# Fitting a minibinder to the helices and loops of a Bacillus protein

The site on this Bacillus group-specific protein poses a problem of mixed chemistry. Leucines lie among amides, hydroxyls and charged side chains, so a binder must cover hydrophobic surface while compensating the polar groups it takes out of water.

Target sequence: MTNNHEFINLALDCEHIIKHNIPSNPDDAKRYHLMLDELKGLRMTIKSNQLNDKLYYLSITQMLEKDDPEEVLQVVLKLNTFYCNYCQNV

Starting minibinder, 79 residues: MPPLTKEEAEKAKKELEEIVKKAGLKDVKIVVVDPENLYVLLKKKDKKKIEKIAGELIAVVSKYAKKKIANIYFLTIGQ

The predicted pose of the binder on its target:
Amino acid sequence: MTNNHEFINLALDCEHIIKHNIPSNPDDAKRYHLMLDELKGLRMTIKSNQLNDKLYYLSITQMLEKDDPEEVLQVVLKLNTFYCNYCQNV
Amino acid sequence: MPPLTKEEAEKAKKELEEIVKKAGLKDVKIVVVDPENLYVLLKKKDKKKIEKIAGELIAVVSKYAKKKIANIYFLTIGQ
């Protein structure tokens, strides 16, 4: 399995967890839907081999909040860790 | 070299939490990912204060990284 395939699988895991944790608060729900949009964009970018930017961390991590459910934090941070270690050739 | 065990990662997390608490940083969260990867989640307003204690936080992880895989990440999160 290529690093791009594993990244896509991790991104799909993030989408699954986020979809099952959408808050009832309207502003937080909007943020979660934006997080889903960002993940879809990342999958399309890596699928077309256009993820060549040397980003420090994935921008989706800046959409996290301290009090988000632990499983949301875990899965997004896991995606970011994989990105930092395997998708950035530094 | 082996990664941290879950028990070692939780010990490291507690040490980091004590340092952060002593510095008066109540909006900082420590998250253990895949036991060997520890995240310090901070708000933008706390960035300078975290920078002042970063050496102390890194030193905690460095104790474990001599014989085990252990990493620390500093990550600004949203409000």

The structures, and every judgment that a mutation strengthens, weakens or preserves binding, are computed rather than measured.

The binder presents three strands and a loop. On the first strand, Lys29 pairs with target Glu70, while Val31 and Val33 rest against target Leu77. From the second, Tyr39 reaches the same leucine. On the third, Tyr73 and Leu75 meet target Tyr57, and Ile77, just beyond, lies along the target's loop from Leu64 to Lys66. Each trial mutates the working design, meaning the best binder so far.

## The third strand and the target's loop

The first trial changes aspartate 27 to glutamate, phenylalanine 74 to tyrosine and isoleucine 77 to tyrosine. The predicted hold on the target is looser. Binder Tyr77 still covers the target's loop, but position 74 loses its backbone hydrogen bond to target Tyr57, and binder Lys29 and Tyr39 each lose one to the target's backbone. No single mutation can be blamed.

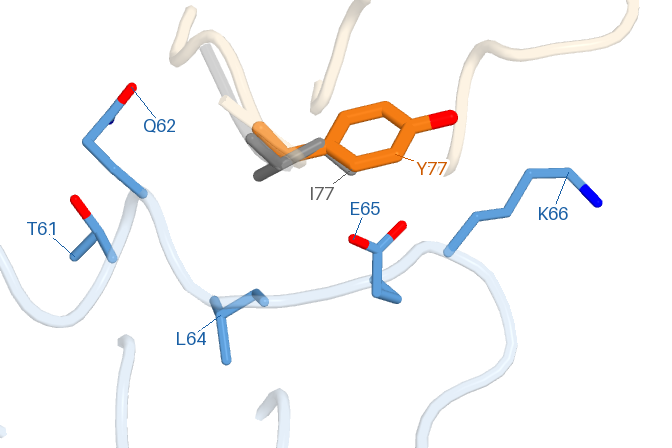
Isoleucine 77 to tyrosine, with the old side chain gray, the new one orange, and target residues including Leu64, Glu65 and Lys66 blue. The close-ups each come from a single predicted structure, whose polar contacts are dashed; the text goes by what most predictions agree on, which may be fewer bonds.

With threonine 76 changed to leucine, predicted affinity increases, and this becomes the working design. Either side chain only grazes target Thr61 and Gln62. The benefit may be indirect, since binder Gln79 now settles against target Gln62 and makes a backbone hydrogen bond with it, although binder Tyr39 loses its bond to the backbone of target Thr81.

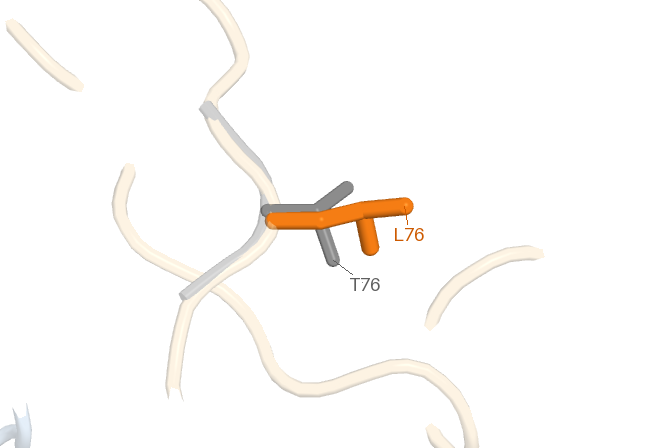
Threonine 76 to leucine, with no target residue close enough to draw.

A variant taking lysine 29 to glutamate and leucine 76 to phenylalanine is set against the working design, and its computed binding is far inferior. Lys29 had lain against target Lys66 and Leu73, bonded to the Lys66 backbone and formed a salt bridge with Glu70. Glutamate gives all this up and brings two negative charges together. That is the likelier cause, as binder Phe76 remains peripheral.

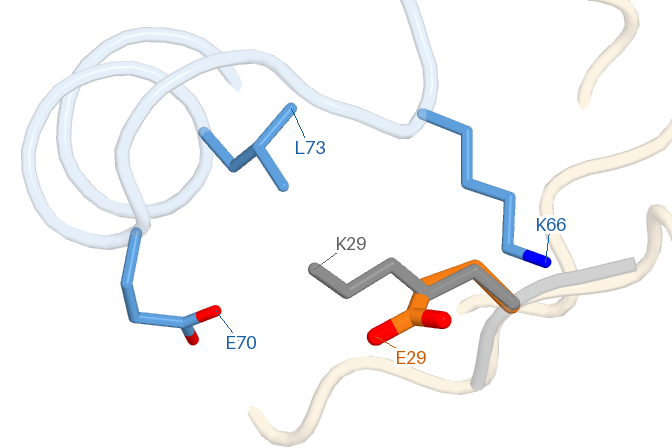
Lysine 29 to glutamate, beside target Lys66, Glu70 and Leu73.

## The strands across the target's helical face

Changing tyrosine 39 to asparagine, tyrosine 73 to methionine and leucine 76 to glutamine makes the modelled hold much looser. Tyr39 had covered target Leu77 while hydrogen bonding to Asn80 and Thr81, and asparagine seems too short for either job. Binder Met73 keeps contact with target Tyr57 and adds Cys84, so suspicion falls mostly on position 39.

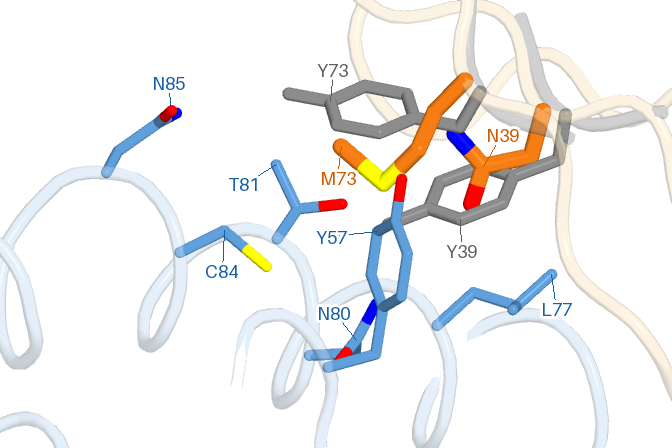
Tyrosine 39 to asparagine and tyrosine 73 to methionine, near target Tyr57, Leu77, Asn80, Thr81 and Cys84.

With tyrosine 39 to glycine and isoleucine 77 to proline, predicted affinity falls steeply. The binder cannot be placed reliably, so there are no new contacts to read. Glycine removes the ring that lay on target Leu77, and proline may distort the binder's approach to target Leu64, Glu65 and Lys66.

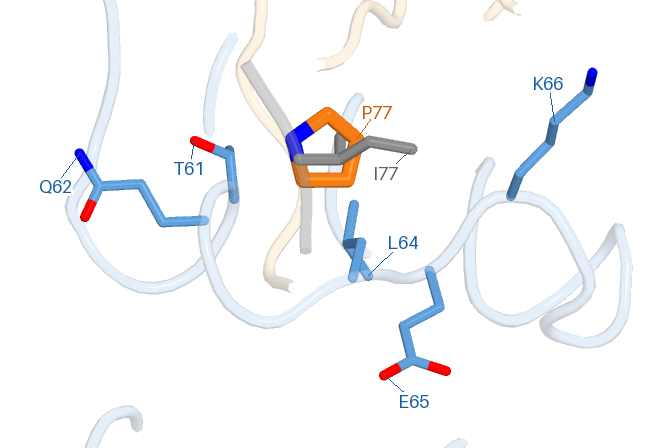
Isoleucine 77 to proline, beside target Leu64, Glu65 and Lys66.

The variant with valine 33 to isoleucine and leucine 75 to glutamate is far inferior in computed binding. Ile33 keeps target Leu77 and Lys78 and also reaches Gln74. Glu75, however, gives up the leucine's packing against target Tyr57 and Thr61, and binder Tyr73 leaves Tyr57 too. A carboxylate is probably costly where a hydrophobic side chain had fitted.

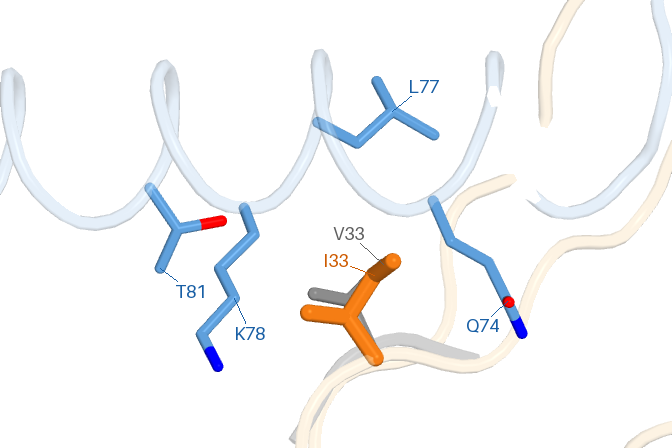
Valine 33 to isoleucine, among target Gln74, Leu77, Lys78 and Thr81.

The next mutation is aspartate 34 to glutamate, and the predicted hold loosens. Asp34 had rested against target Lys78 in a salt bridge, whereas Glu34 finds no lasting partner. The charge is unchanged, so the extra methylene presumably alters the geometry. Binder Leu41 and Ile77 also slip off target Leu77 and Leu64 respectively, though binder Lys43 gains a salt bridge to target Glu65.

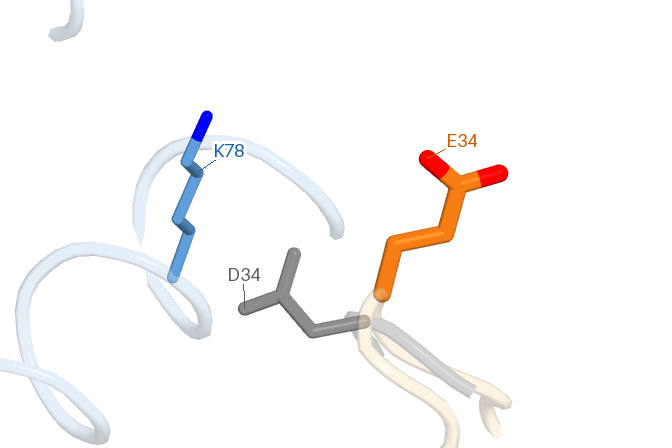
Aspartate 34 to glutamate, beside target Lys78.

With tyrosine 39 to lysine and leucine 75 to isoleucine, expected affinity drops far below the working design's. No dependable model of the complex emerges. Lysine has length but no ring to lay on target Leu77, and isoleucine's earlier branch may fit poorly against target Tyr57 and Thr61.

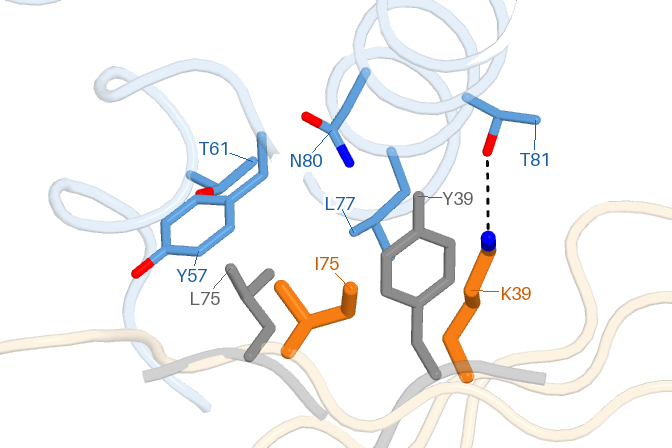
Tyrosine 39 to lysine and leucine 75 to isoleucine, with target Tyr57, Thr61, Leu77, Asn80 and Thr81.

## Backbone contacts and their neighbours

The valine 32 to phenylalanine variant is about equal to the working design in predicted binding, and is not kept. Position 32 hydrogen bonds to target Gln74 through its backbone with either side chain, which probably explains why the added bulk matters so little.

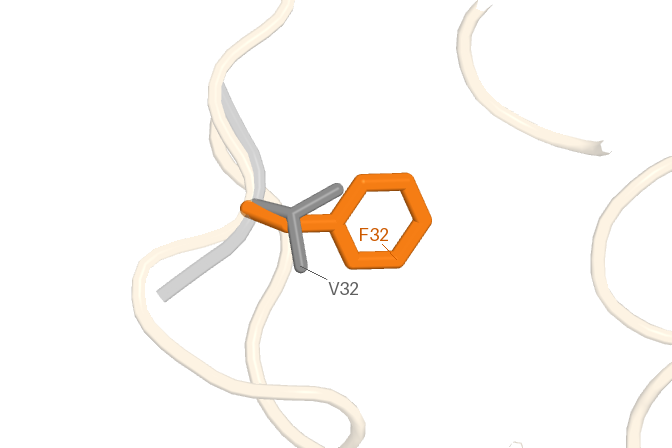
Valine 32 to phenylalanine, with no target residue near enough to show.

Changing lysine 26 to glutamate and phenylalanine 74 to tyrosine loosens the computed hold. Position 26 only brushes target Lys66 before and after. Here Tyr74 gains a backbone hydrogen bond to target Tyr57, but binder Tyr73 loses its packing there and binder Gln79 releases target Gln62, which may outweigh the gain.

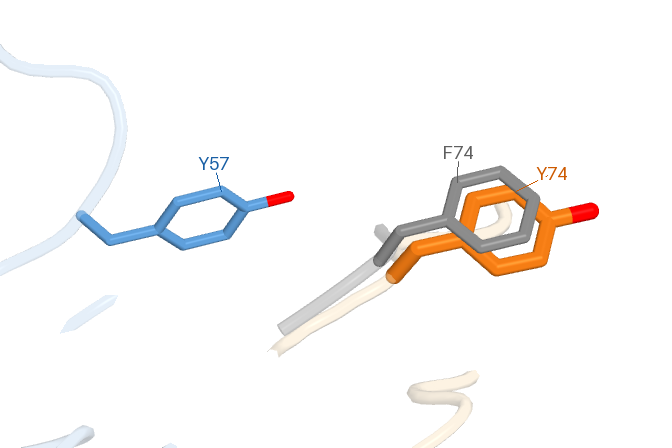
Phenylalanine 74 to tyrosine, beside target Tyr57.

With lysine 29 to glutamine and valine 33 to proline, predicted affinity decreases sharply. The binder's placement becomes uncertain. Neutral glutamine cannot form the salt bridge to target Glu70, and proline, lacking an amide hydrogen, may disrupt the strand where it meets target Leu77 and Lys78.

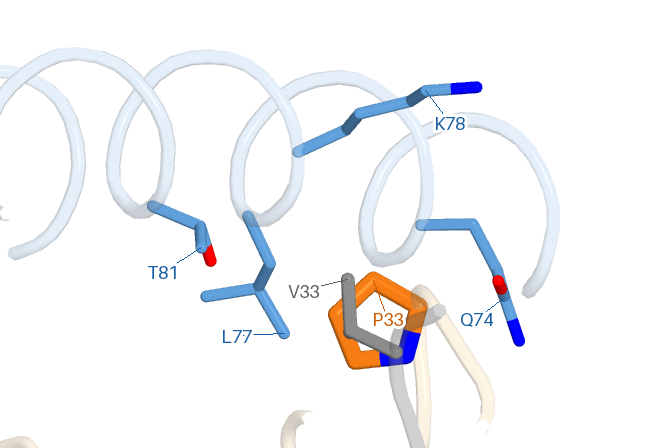
Valine 33 to proline, near target Gln74, Leu77, Lys78 and Thr81.

A variant combining lysine 26 to asparagine, aspartate 27 to leucine and tyrosine 39 to glycine proves far inferior in modelled binding. It yields no trustworthy complex. Lys26 and Asp27 had merely skimmed target Lys66, so losing the tyrosine's contacts with target Leu77, Asn80 and Thr81 is the more plausible cause.

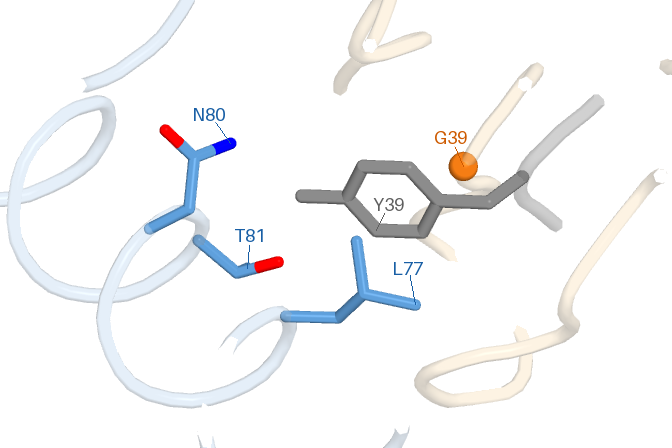
Tyrosine 39 to glycine, opposite target Leu77, Asn80 and Thr81.

The next trial takes valine 31 to isoleucine, valine 32 to leucine and leucine 75 to phenylalanine. The predicted hold is much looser, and the binder finds no convincing position. All three side chains stay hydrophobic but grow. Since position 32 has tolerated a ring, crowding seems likelier at 31, against target Leu77, or at 75, against target Tyr57 and Thr61.

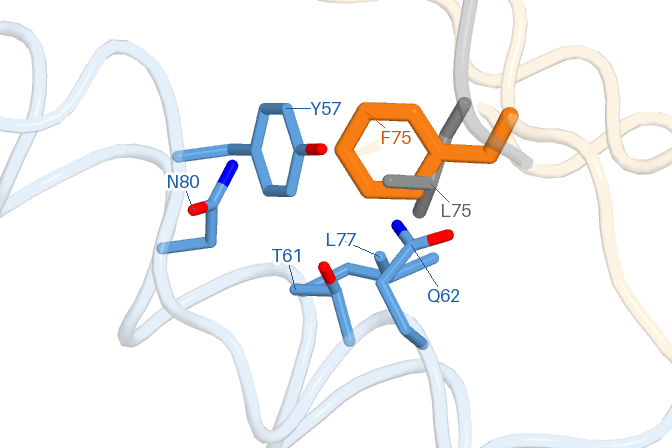
Leucine 75 to phenylalanine, with target residues including Tyr57, Thr61 and Leu77.

With valine 28 to leucine and phenylalanine 74 to methionine, computed affinity is greatly reduced. The old residues had only glancing contact with target Lys66 and Tyr57 respectively, and the new ones make none that persists. The damage may be indirect, as binder Tyr73 leaves target Tyr57 and binder Gln79 moves from target Gln62 to Glu65.

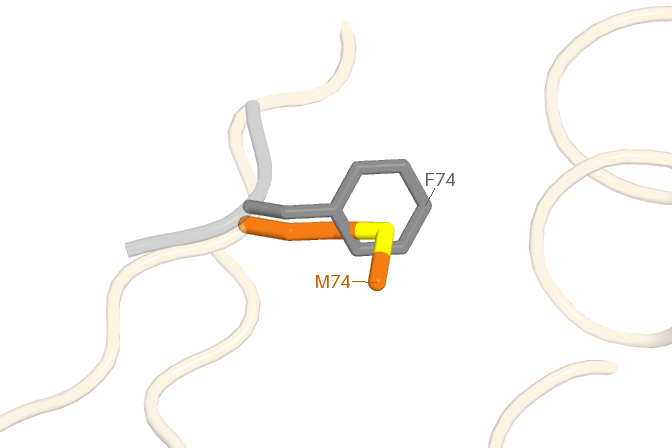
Phenylalanine 74 to methionine, with no target residue within drawing distance.

## The flanks of the site and the scaffold behind it

Set against the working design, the variant with lysine 29 to glutamine and tyrosine 73 to serine is far inferior in predicted binding. The complex is too uncertain to inspect. The mutations remove both the charge that paired with target Glu70 and the ring that met target Tyr57, and their effects cannot be separated.

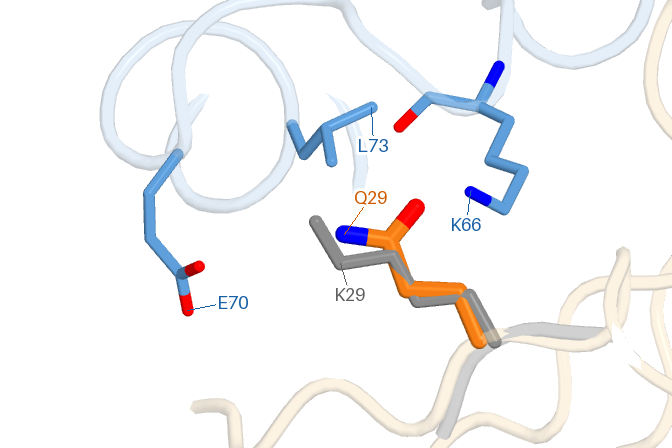
Lysine 29 to glutamine, beside target Lys66, Glu70 and Leu73.

Changing methionine 1 to glutamine, aspartate 34 to glutamate and tyrosine 73 to arginine tightens the predicted hold, and all three are carried forward. Arg73 trades target Tyr57 for packing against Cys84 and a hydrogen bond to Asn85, which suits a long side chain with a polar tip. Binder Gln1 has no stable contact, and Glu34 touches target Lys78 without the salt bridge. Because Glu34 alone was unfavorable, arginine is the likeliest contributor, though it is never tested by itself.

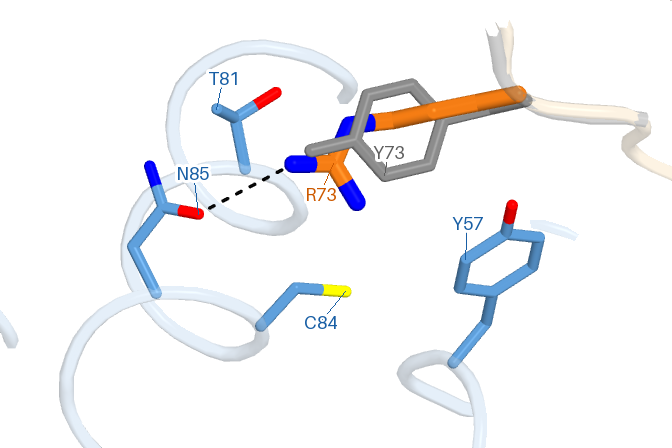
Tyrosine 73 to arginine, with target Tyr57, Thr81, Cys84 and Asn85.

With leucine 42 to phenylalanine and glycine 55 to proline, modelled affinity rises, and both join the working design. Neither position, in the second strand and second helix respectively, engages the target before or after. Binder Gln79 recovers the contacts with target Gln62 that it lost in the previous trial, but the interface does not otherwise explain the gain.

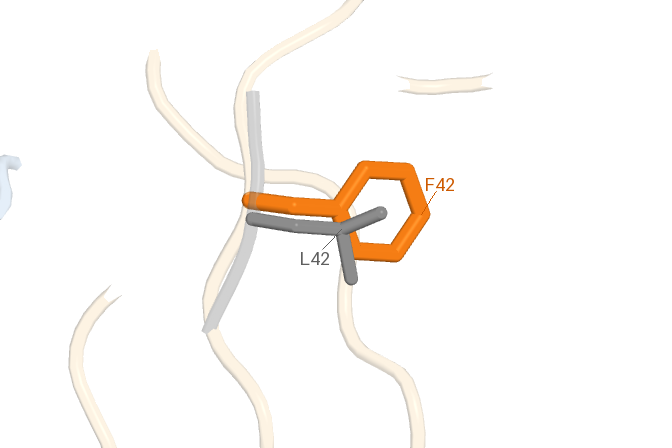
Leucine 42 to phenylalanine, with no target residue close enough to appear.

The variant with arginine 73 to lysine, phenylalanine 74 to tyrosine and leucine 75 to methionine is inferior in computed binding. Lys73 loses the hydrogen bond to target Asn85, suggesting that positive charge alone does not replace arginine's reach. Position 74 also loses its backbone bond to target Tyr57, while Met75 preserves the packing against target Tyr57 and Thr61.

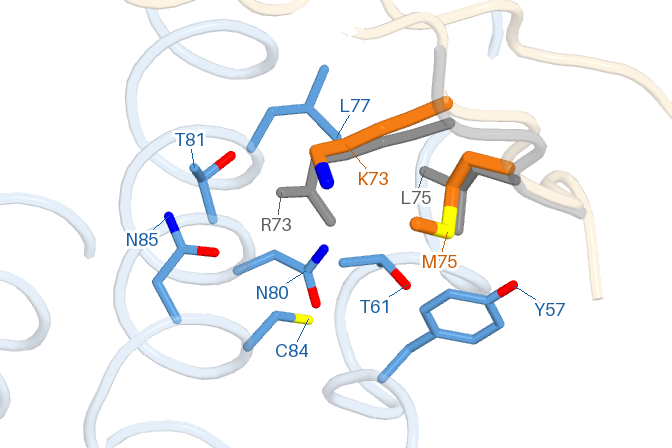
Leucine 75 to methionine and arginine 73 to lysine, near target Tyr57, Thr61, Cys84 and Asn85.

Changing glutamate 10 to lysine and isoleucine 69 to proline makes the predicted hold tighter, and both are kept. Position 10, in the first helix, and position 69, in a loop, have no sustained contact with the target, although binder Arg73 regains its packing against target Cys84. Proline might stiffen the loop leading into the third strand, but the contacts leave the cause open.

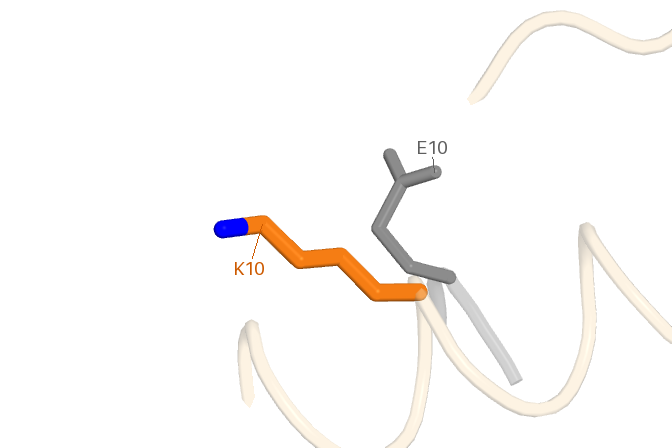
Glutamate 10 to lysine, with no target residue near enough to draw.

## What the site asks of a binder

The best design overall is predicted to bind far better than the start. It carries Gln1, Lys10, Glu34, Phe42, Pro55, Pro69, Arg73 and Leu76.

Final sequence: QPPLTKEEAKKAKKELEEIVKKAGLKDVKIVVVEPENLYVLFKKKDKKKIEKIAPELIAVVSKYAKKKPANIRFLLIGQ

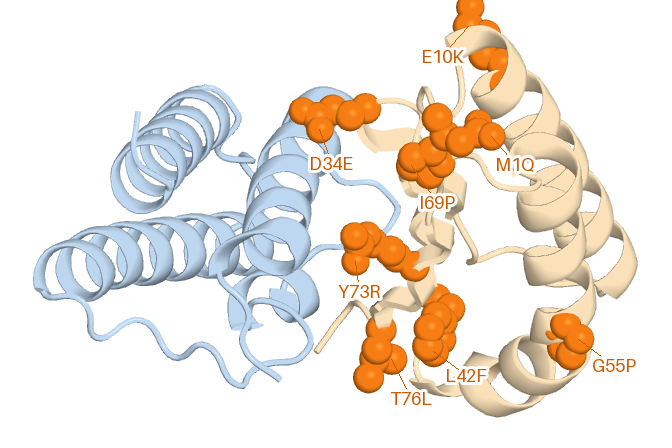
The final complex, with the target pale blue, the binder pale orange and the side chains that differ from the start as orange spheres.

The predictions favor a binder that surrounds target Leu77 with compact hydrophobic side chains at 31 and 33 and a tyrosine at 39, which also hydrogen bonds to target Asn80 and Thr81. On one flank they favor lysine at 29 for target Glu70, and on the other, arginine at 73 for target Cys84 and Asn85. Binder Leu75 covers target Tyr57 and Thr61, binder Ile77 follows the target's loop, and the binder's backbone supplies hydrogen bonds at 32, 74, 78 and 79.

They argue against acidic residues at 29 or 75, removing the charge at 29 or the ring at 39, replacing Phe74, and putting proline at 33 or 77, though these warnings all rest on combined mutations. The predicted gains come with the central side chains left intact and the changes made at the rim and in the supporting scaffold.